# A minibinder for proteasome assembly chaperone 3, substitution by substitution

The target is proteasome assembly chaperone 3 from Chlamydomonadales: MDLSLGFPVKTKLYSRSICGTPTDFSFSAYDDHLLLIITQLGTSGTVIAASTDTAFNSSTPTYSTSVLMGKRDEPLLTICARRIMEAAGQAGCMRPMIICLGLRSHTPDALREVCTAVGEDNLWS

The starting design is a 66-residue minibinder: SRRERRRQVRQILRFARIALGDGDVDDESLRKFIRIIRRLARNAFGDEEVREIMREVRRMVREARQ

This is the structural model for those sequences.
Amino acid sequence: MDLSLGFPVKTKLYSRSICGTPTDFSFSAYDDHLLLIITQLGTSGTVIAASTDTAFNSSTPTYSTSVLMGKRDEPLLTICARRIMEAAGQAGCMRPMIICLGLRSHTPDALREVCTAVGEDNLWS
Amino acid sequence: SRRERRRQVRQILRFARIALGDGDVDDESLRKFIRIIRRLARNAFGDEEVREIMREVRRMVREARQ
């Protein structure tokens, strides 16, 4: 019997360049939540909760987001978080996610690259 | 293993540090933040580690807001 089945959290840590800036990715898969931290050196992060909901009588899931902490007037962050949650849902992972996003500049190009990188890395499988 | 567990504790504390930033947050956001950290810690650790994590998080908050 492997007694660590309930303790070790699956974690993936790595860095890649986002619009030319080194960016740290940290993914942790808990039993009832996913935690995704994406930050660049010297940044603080906006914390966003993302979840999937499938309405009764509907096969199409909806994805909701809520800013828990940080800047609330940056809709690009919310859009990025929603796309990340959608990618996880399409891969079959329906656990809600806490996403911490902190880039030096939250430009459309940078956030688009983040979403692409997360999808290519398939962190949830 | 003990080393992997300590690495996971450091990751939660790293998340706490990044999310708290310079401590310029309102009380409601801070309460939600504290609840999230506790939930993540309880999901991964026993009571002793959870108490240790929450002690360190409260210290971070006090220092950031002074």

The binder lays two helices across the target's strands. On helix 1, Phe15 rests on a hydrophobic patch formed by target Leu35, Ile37, Val47, Ile98 and Cys100, with binder Ile18 nearby. On helix 2, Phe33 meets target Met69, while Arg39, Leu40 and Asn43 address the target loop from Tyr30 to Asp32.

All structures and changes in binding described here are computed, not measured. Each variant is made from the current lead, initially the starting design, and compared with it.

## 1. Positions 14, 18 and 35

Binder arginine 14 goes to leucine, isoleucine 18 to leucine and arginine 35 to aspartate. Arg14 skims the target's strands, Ile18 contacts target Thr39 and Gly45, and Arg35 has no lasting partner.

Predicted binding is reduced, and the lead stays. The variant cannot be placed reliably, so its contacts offer no explanation.

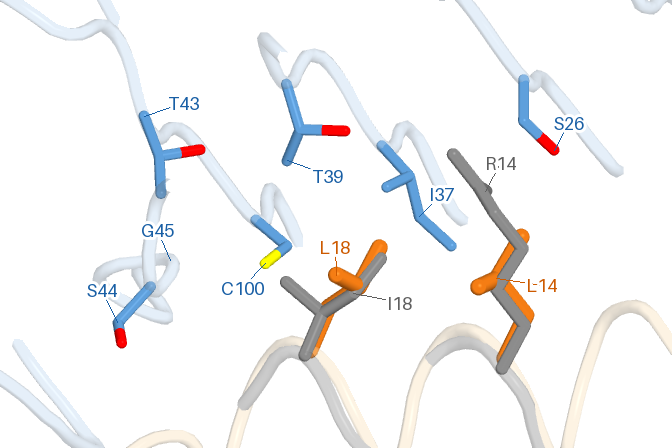
Isoleucine 18 and arginine 14 to leucine, with old side chains gray, new ones orange, and target residues including Ile37, Thr39 and Gly45 blue. Here and below, any dashes link polar atoms that lie close in one sampled model; the text goes by what most predictions agree on, which may be fewer bonds.

## 2. Positions 4 and 43

Glutamate 4, which grazes target Pro8, changes to aspartate. Asparagine 43, which lies against target Tyr30 and hydrogen-bonds to Asp32 and the Asp31 backbone, changes to glutamine.

This variant scores above the start and becomes the current lead. Gln43 keeps the same partners. Binder Asp4, Arg5 and Gln8 now meet target Phe7, and binder Arg7 reaches target Leu13, although some contacts elsewhere lapse. A better seating of helix 1 may explain the gain, but neither substitution can be credited alone.

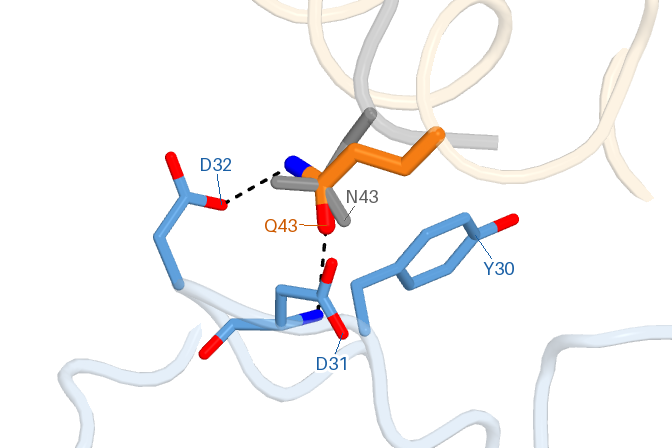
Asparagine 43 to glutamine, beside target Tyr30, Asp31 and Asp32.

## 3. Positions 33 and 40

On helix 2, phenylalanine 33 goes to histidine and leucine 40 to valine. They rest on target Met69 and Tyr30, respectively.

The calculation strongly disfavors the pair, which is dropped. No dependable binding arrangement emerges. Histidine is more polar and valine shorter, so both could weaken hydrophobic contact.

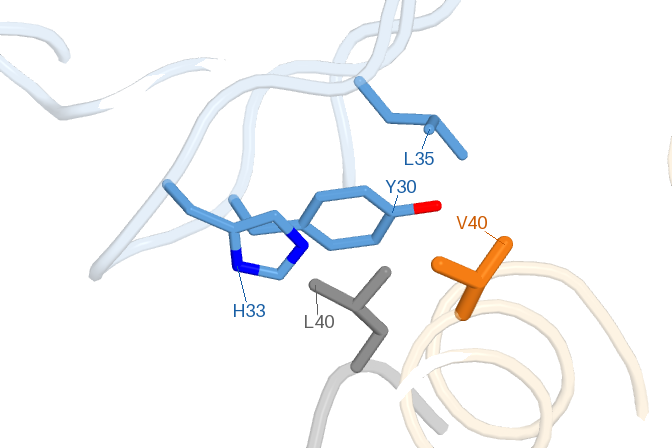
Leucine 40 to valine, near target Tyr30, His33 and Leu35.

## 4. Positions 7, 15 and 33

Arginine 7 changes to tryptophan, phenylalanine 15 to tyrosine and phenylalanine 33 to lysine. Their target partners are Leu13, the hydrophobic patch and Met69, in that order.

Predicted binding is greatly reduced, and the lead stands. The binder's placement is uncertain, but burying a hydroxyl and a charge against nonpolar surfaces would plausibly be costly.

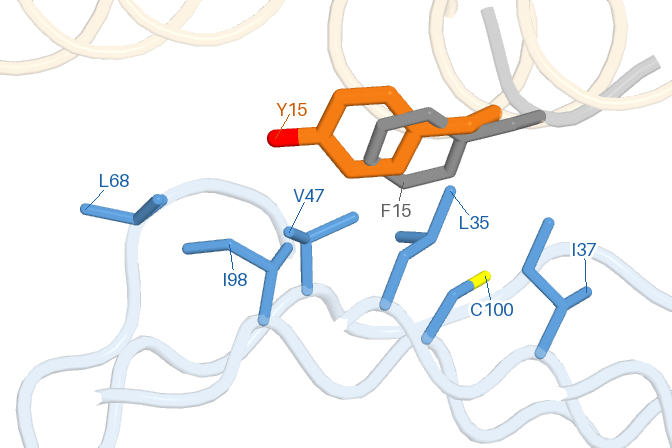
Phenylalanine 15 to tyrosine, among target Leu35, Ile37, Val47 and Ile98.

## 5. Positions 11 and 15

Glutamine 11, in light contact with target Ser26 and Ile37, goes to histidine. Phenylalanine 15, on the patch, goes to valine.

The variant scores below the lead and is set aside. His11 meets target Leu13, but Val15 no longer reaches target Val47 or Ile98, and binder Ile18 loses its backbone hydrogen bond to target Gly45. Valine is probably too small to span the patch.

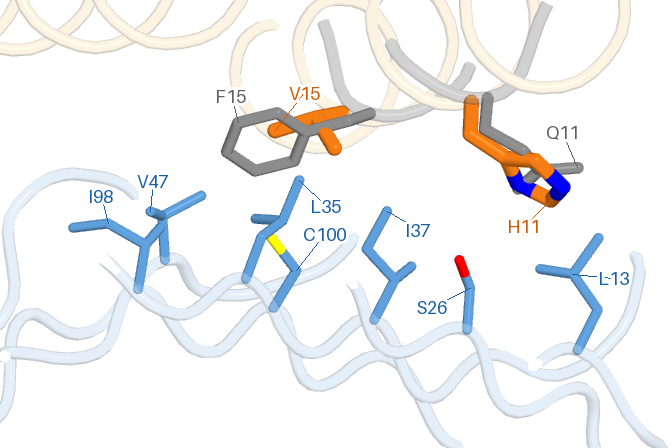
Phenylalanine 15 to valine and glutamine 11 to histidine, with target Leu13, Leu35, Ile37 and Cys100.

## 6. Positions 1, 5 and 7

Serine 1 changes to methionine, arginine 5 to histidine and arginine 7 to glutamine. Ser1 shares a backbone hydrogen bond with target Leu5, and the arginines touch target Phe7 and Leu13.

Predicted binding is essentially unchanged, so nothing is adopted. Met1 has no stable partner, His5 keeps target Phe7, and Gln7 shifts to target Leu3. These N-terminal contacts appear exchangeable.

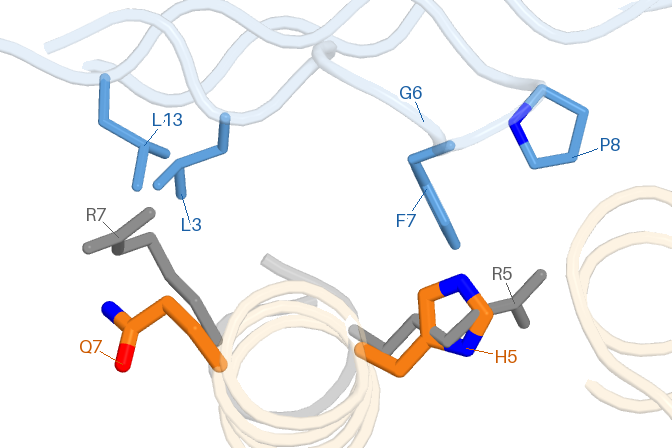
Arginine 7 to glutamine and arginine 5 to histidine, near target Leu3, Phe7 and Leu13.

## 7. Positions 7 and 15

Arginine 7, against target Leu13, goes to tryptophan, and phenylalanine 15, covering the patch, goes to glycine.

The predicted effect is negative, and the lead is retained. The complex is poorly defined. Glycine would leave the patch uncovered and could loosen helix 1, though tryptophan may contribute too.

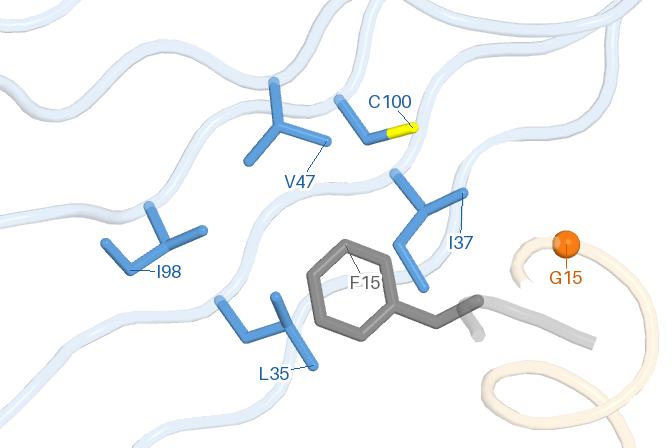
Phenylalanine 15 to glycine, overlaid on the lead's pose, with target Leu35, Val47 and Ile98.

## 8. Positions 15 and 45

Phenylalanine 15 changes to tryptophan at the patch. Phenylalanine 45, a loop residue touching target Phe7, changes to glycine.

Together they are predicted to be very damaging, and neither is kept. No clear docking results. Tryptophan may be too bulky for the site, but its effect cannot be separated from the loss of the Phe45 ring.

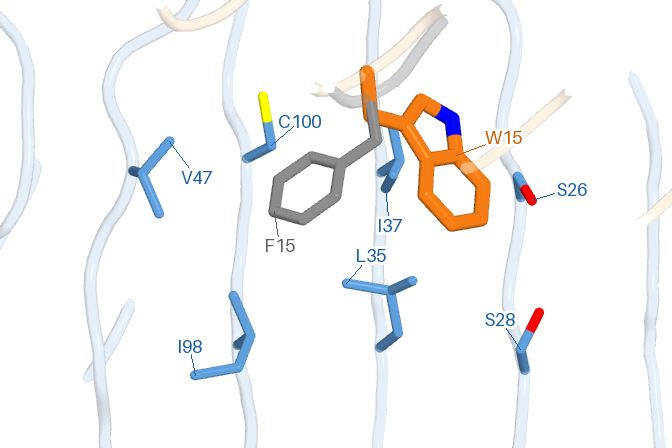
Phenylalanine 15 to tryptophan, among target Ser26, Leu35, Ile37 and Ile98.

## 9. Positions 21 and 39

Glycine 21, just within reach of target Ser44, goes to phenylalanine. Arginine 39, salt-bridged to target Asp32, goes to lysine.

The pair is predicted to be tolerated, without displacing the lead. Phe21 leans on target Ser44 and Lys39 preserves the salt bridge, while binder Arg5 and Gln8 leave target Phe7. Either positive side chain seems adequate at position 39.

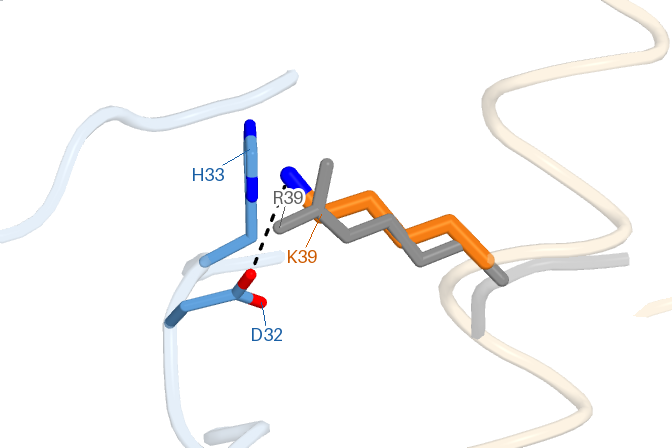
Arginine 39 to lysine, beside target Asp32 and His33.

## 10. Positions 15 and 36

Phenylalanine 15 changes to tyrosine and isoleucine 36 to valine. Both contact the patch, Ile36 at target Ile98.

This combination is disfavored by the calculation and discarded. Its position on the target is unresolved, but tyrosine's hydroxyl may lack a hydrogen-bonding partner in such nonpolar surroundings.

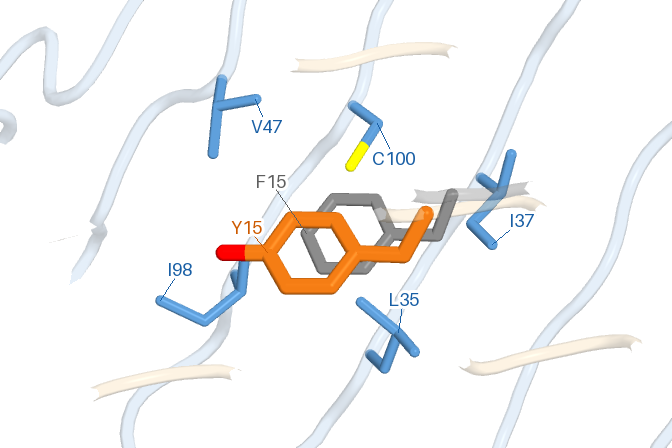
Phenylalanine 15 to tyrosine, facing target Ile37, Val47, Ile98 and Cys100.

## 11. Positions 7, 14 and 36

Arginine 7 goes to glutamine, arginine 14 to methionine and isoleucine 36 to proline. In the lead, Arg7 touches target Leu13, Arg14 hydrogen-bonds to target Thr39, and Ile36 meets target Ile98.

The variant scores far below the lead, which stays. No trustworthy placement is found. Proline lacks the backbone hydrogen a helix needs, so it probably disrupts helix 2, and methionine cannot replace arginine's hydrogen bond.

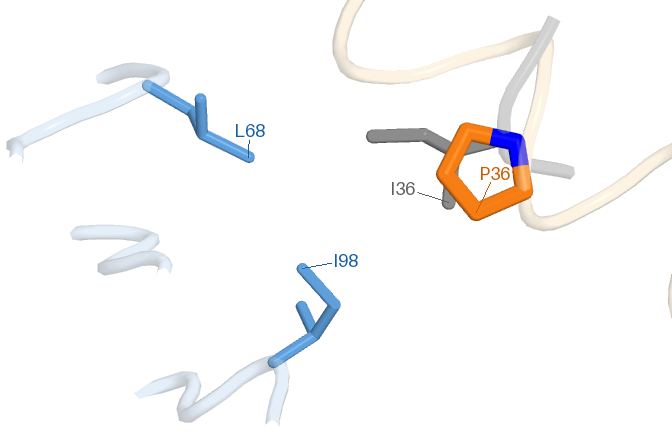
Isoleucine 36 to proline, overlaid on the lead's pose, near target Leu68 and Ile98.

## 12. Positions 8 and 18

Glutamine 8 changes to serine and isoleucine 18 to leucine. Gln8 touches target Phe7 and hydrogen-bonds to target Ser28 and Tyr30. Ile18 lies against target Thr39, Ser44 and Cys100, with a backbone hydrogen bond to Gly45.

Predicted binding is greatly improved, making this the current lead. Ser8 keeps only target Phe7, while Leu18 retains target Thr39, Cys100 and Gly45. Binder Arg7 gains target Thr11 and binder Leu40 gains target His33, though Phe15 loses target Ile37.

A smaller residue at position 8 may let the helices settle better, even at the cost of hydrogen bonds. Leu18 also appears in the disfavored variant 1, so its own contribution is unclear.

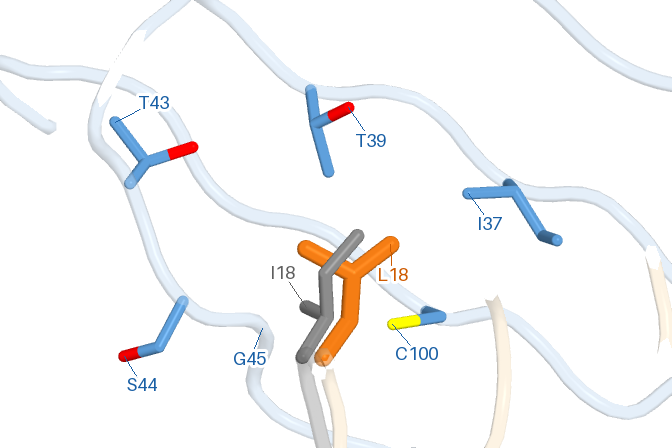
Isoleucine 18 to leucine, with target Thr39, Ser44, Gly45 and Cys100.

## 13. Positions 12 and 20

Isoleucine 12 goes to lysine and leucine 20 to serine. They only brush target Tyr30 and Met69, respectively.

The predicted effect is strongly negative, and both are dropped. The model finds no convincing fit. Since these residues make so little target contact, their hydrophobic side chains may instead support the binder's own fold.

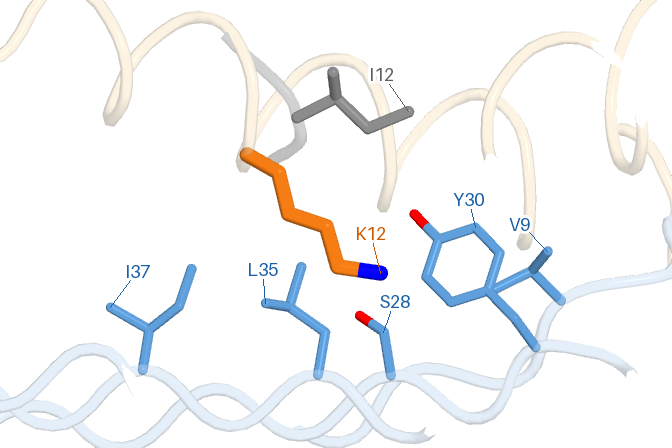
Isoleucine 12 to lysine, overlaid on the lead's pose, near target Tyr30 and Leu35.

## 14. Positions 19 and 33

Alanine 19, close to target Gly45, Val47 and Met69, changes to leucine. Phenylalanine 33, also at target Met69, changes to tyrosine.

Predicted binding is sharply reduced, leaving the lead in place. The binding geometry is uncertain, but enlarging two side chains around the same methionine could crowd it.

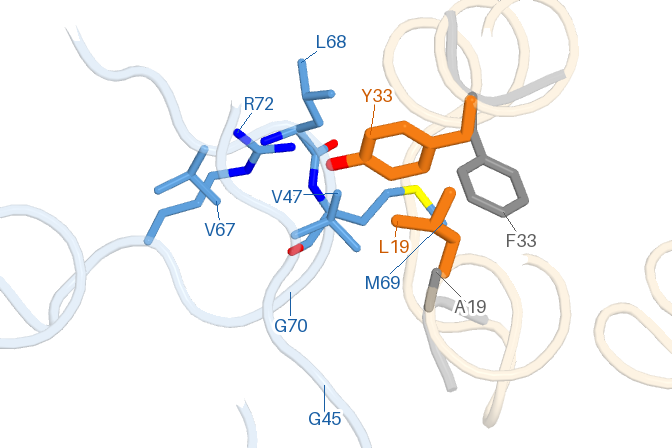
Phenylalanine 33 to tyrosine and alanine 19 to leucine, overlaid on the lead's pose, around target Val47 and Met69.

## 15. Positions 8 and 39

Serine 8, against target Phe7, goes to isoleucine. Arginine 39, paired with target Asp32, goes to asparagine.

The variant is heavily disfavored by the calculation and is not kept. Ile8 meets target Val9, and Asn39 replaces the salt bridge with a hydrogen bond. The contacts with target Thr11 and His33 gained in variant 12 disappear. Added bulk, lost charge or both may be responsible.

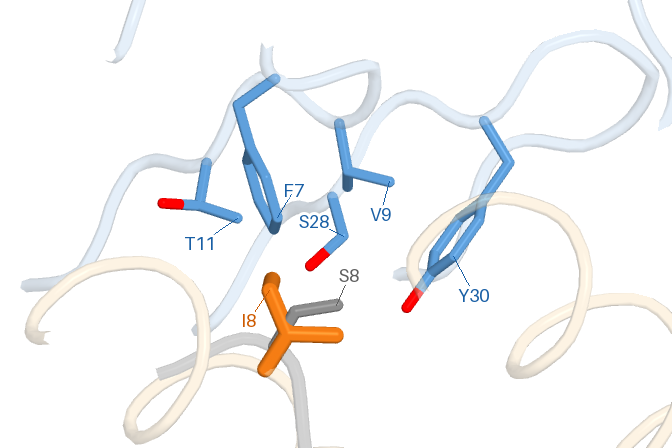
Serine 8 to isoleucine, among target Phe7, Val9, Thr11 and Tyr30.

## 16. Positions 12, 33 and 46

Isoleucine 12 changes to leucine, phenylalanine 33 to leucine and glycine 46 to arginine. Ile12 grazes target Tyr30, Phe33 rests on target Met69, and Gly46 has no consistent partner.

The set is predicted to be advantageous and becomes the current lead. Leu33 keeps target Met69, Leu12 skims target Tyr30 and Leu35, and Arg46 brushes target Leu3 and Leu5. Binder Phe15 regains target Ile37, and Gln43 adds a backbone hydrogen bond to target Phe7 as helix 1 loses contact with that residue. The gain may reflect a subtle repacking, with no single substitution isolated.

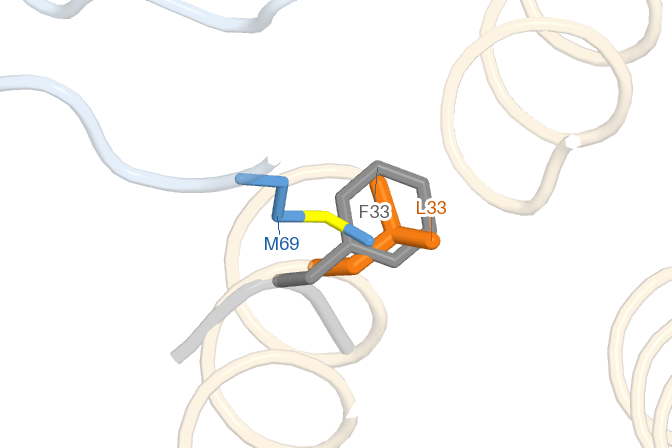
Phenylalanine 33 to leucine, beside target Met69.

## 17. Positions 22 and 36

Aspartate 22, a loop residue without a regular target partner, goes to serine. Isoleucine 36, on target Ile98, goes to valine.

The variant scores level with the lead, which is retained. Ser22 makes only glancing contacts, and Val36 still reaches target Ile98. This tolerance suggests that tyrosine is the main liability in variant 10.

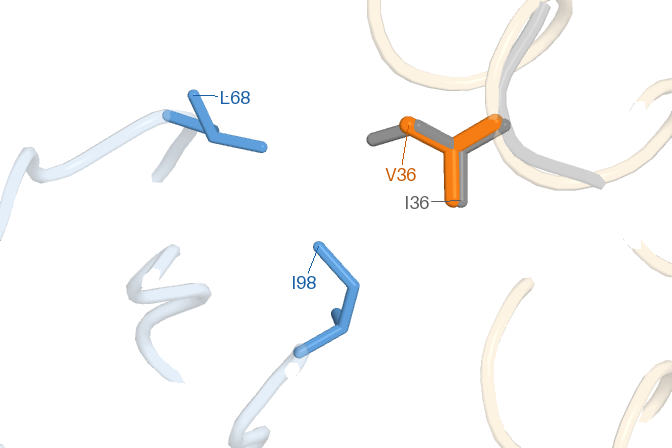
Isoleucine 36 to valine, near target Leu68 and Ile98.

## 18. Positions 4 and 45

Aspartate 4 changes to alanine and phenylalanine 45 to leucine. Asp4 now only skims target Val9 and Thr11, and Phe45 has no persistent contact.

Predicted binding is about the same, and the lead stays. Ala4 meets target Pro8 and Leu45 remains unengaged, while helix 1 loses contacts with target Val9 and Leu13. Both positions seem peripheral in this lead.

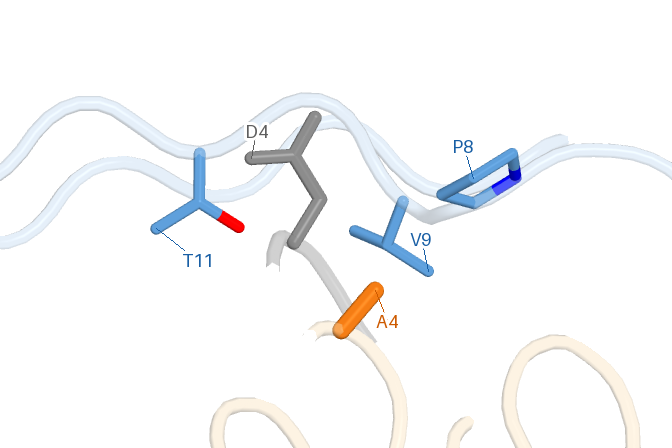
Aspartate 4 to alanine, near target Pro8, Val9 and Thr11.

## The final design and what the target wants

The best design overall is variant 16: SRRDRRRSVRQLLRFARLALGDGDVDDESLRKLIRIIRRLARQAFRDEEVREIMREVRRMVREARQ

It carries Asp4 and Gln43 from variant 2, Ser8 and Leu18 from variant 12, and its own Leu12, Leu33 and Arg46. Its predicted binding is greatly improved over the start.

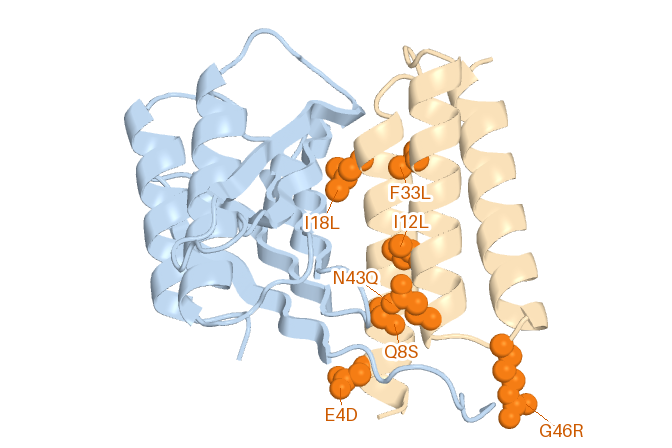
The final complex, with the target pale blue, the binder pale orange, and side chains that differ from the start as orange spheres.

Because substitutions come in groups, preferences at single positions are inferences. The predictions favor phenylalanine at binder position 15, spanning the target's hydrophobic patch. Around it they favor nonpolar side chains: Leu18 at target Thr39 and Cys100, leucine or phenylalanine 33 at target Met69, isoleucine or valine 36 at target Ile98, and Leu40 at target Tyr30.

At the target's acidic loop, they favor arginine or lysine at binder position 39 and a hydrogen-bonding amide such as Gln43. On helix 1, they favor small residues at positions 8 and 19 and hydrophobic ones at 12 and 20.

The calculation disfavors variants that shrink or enlarge Phe15, put polar groups at binder positions 12, 15, 20 or 33, remove the charge at 39, or place proline within helix 2.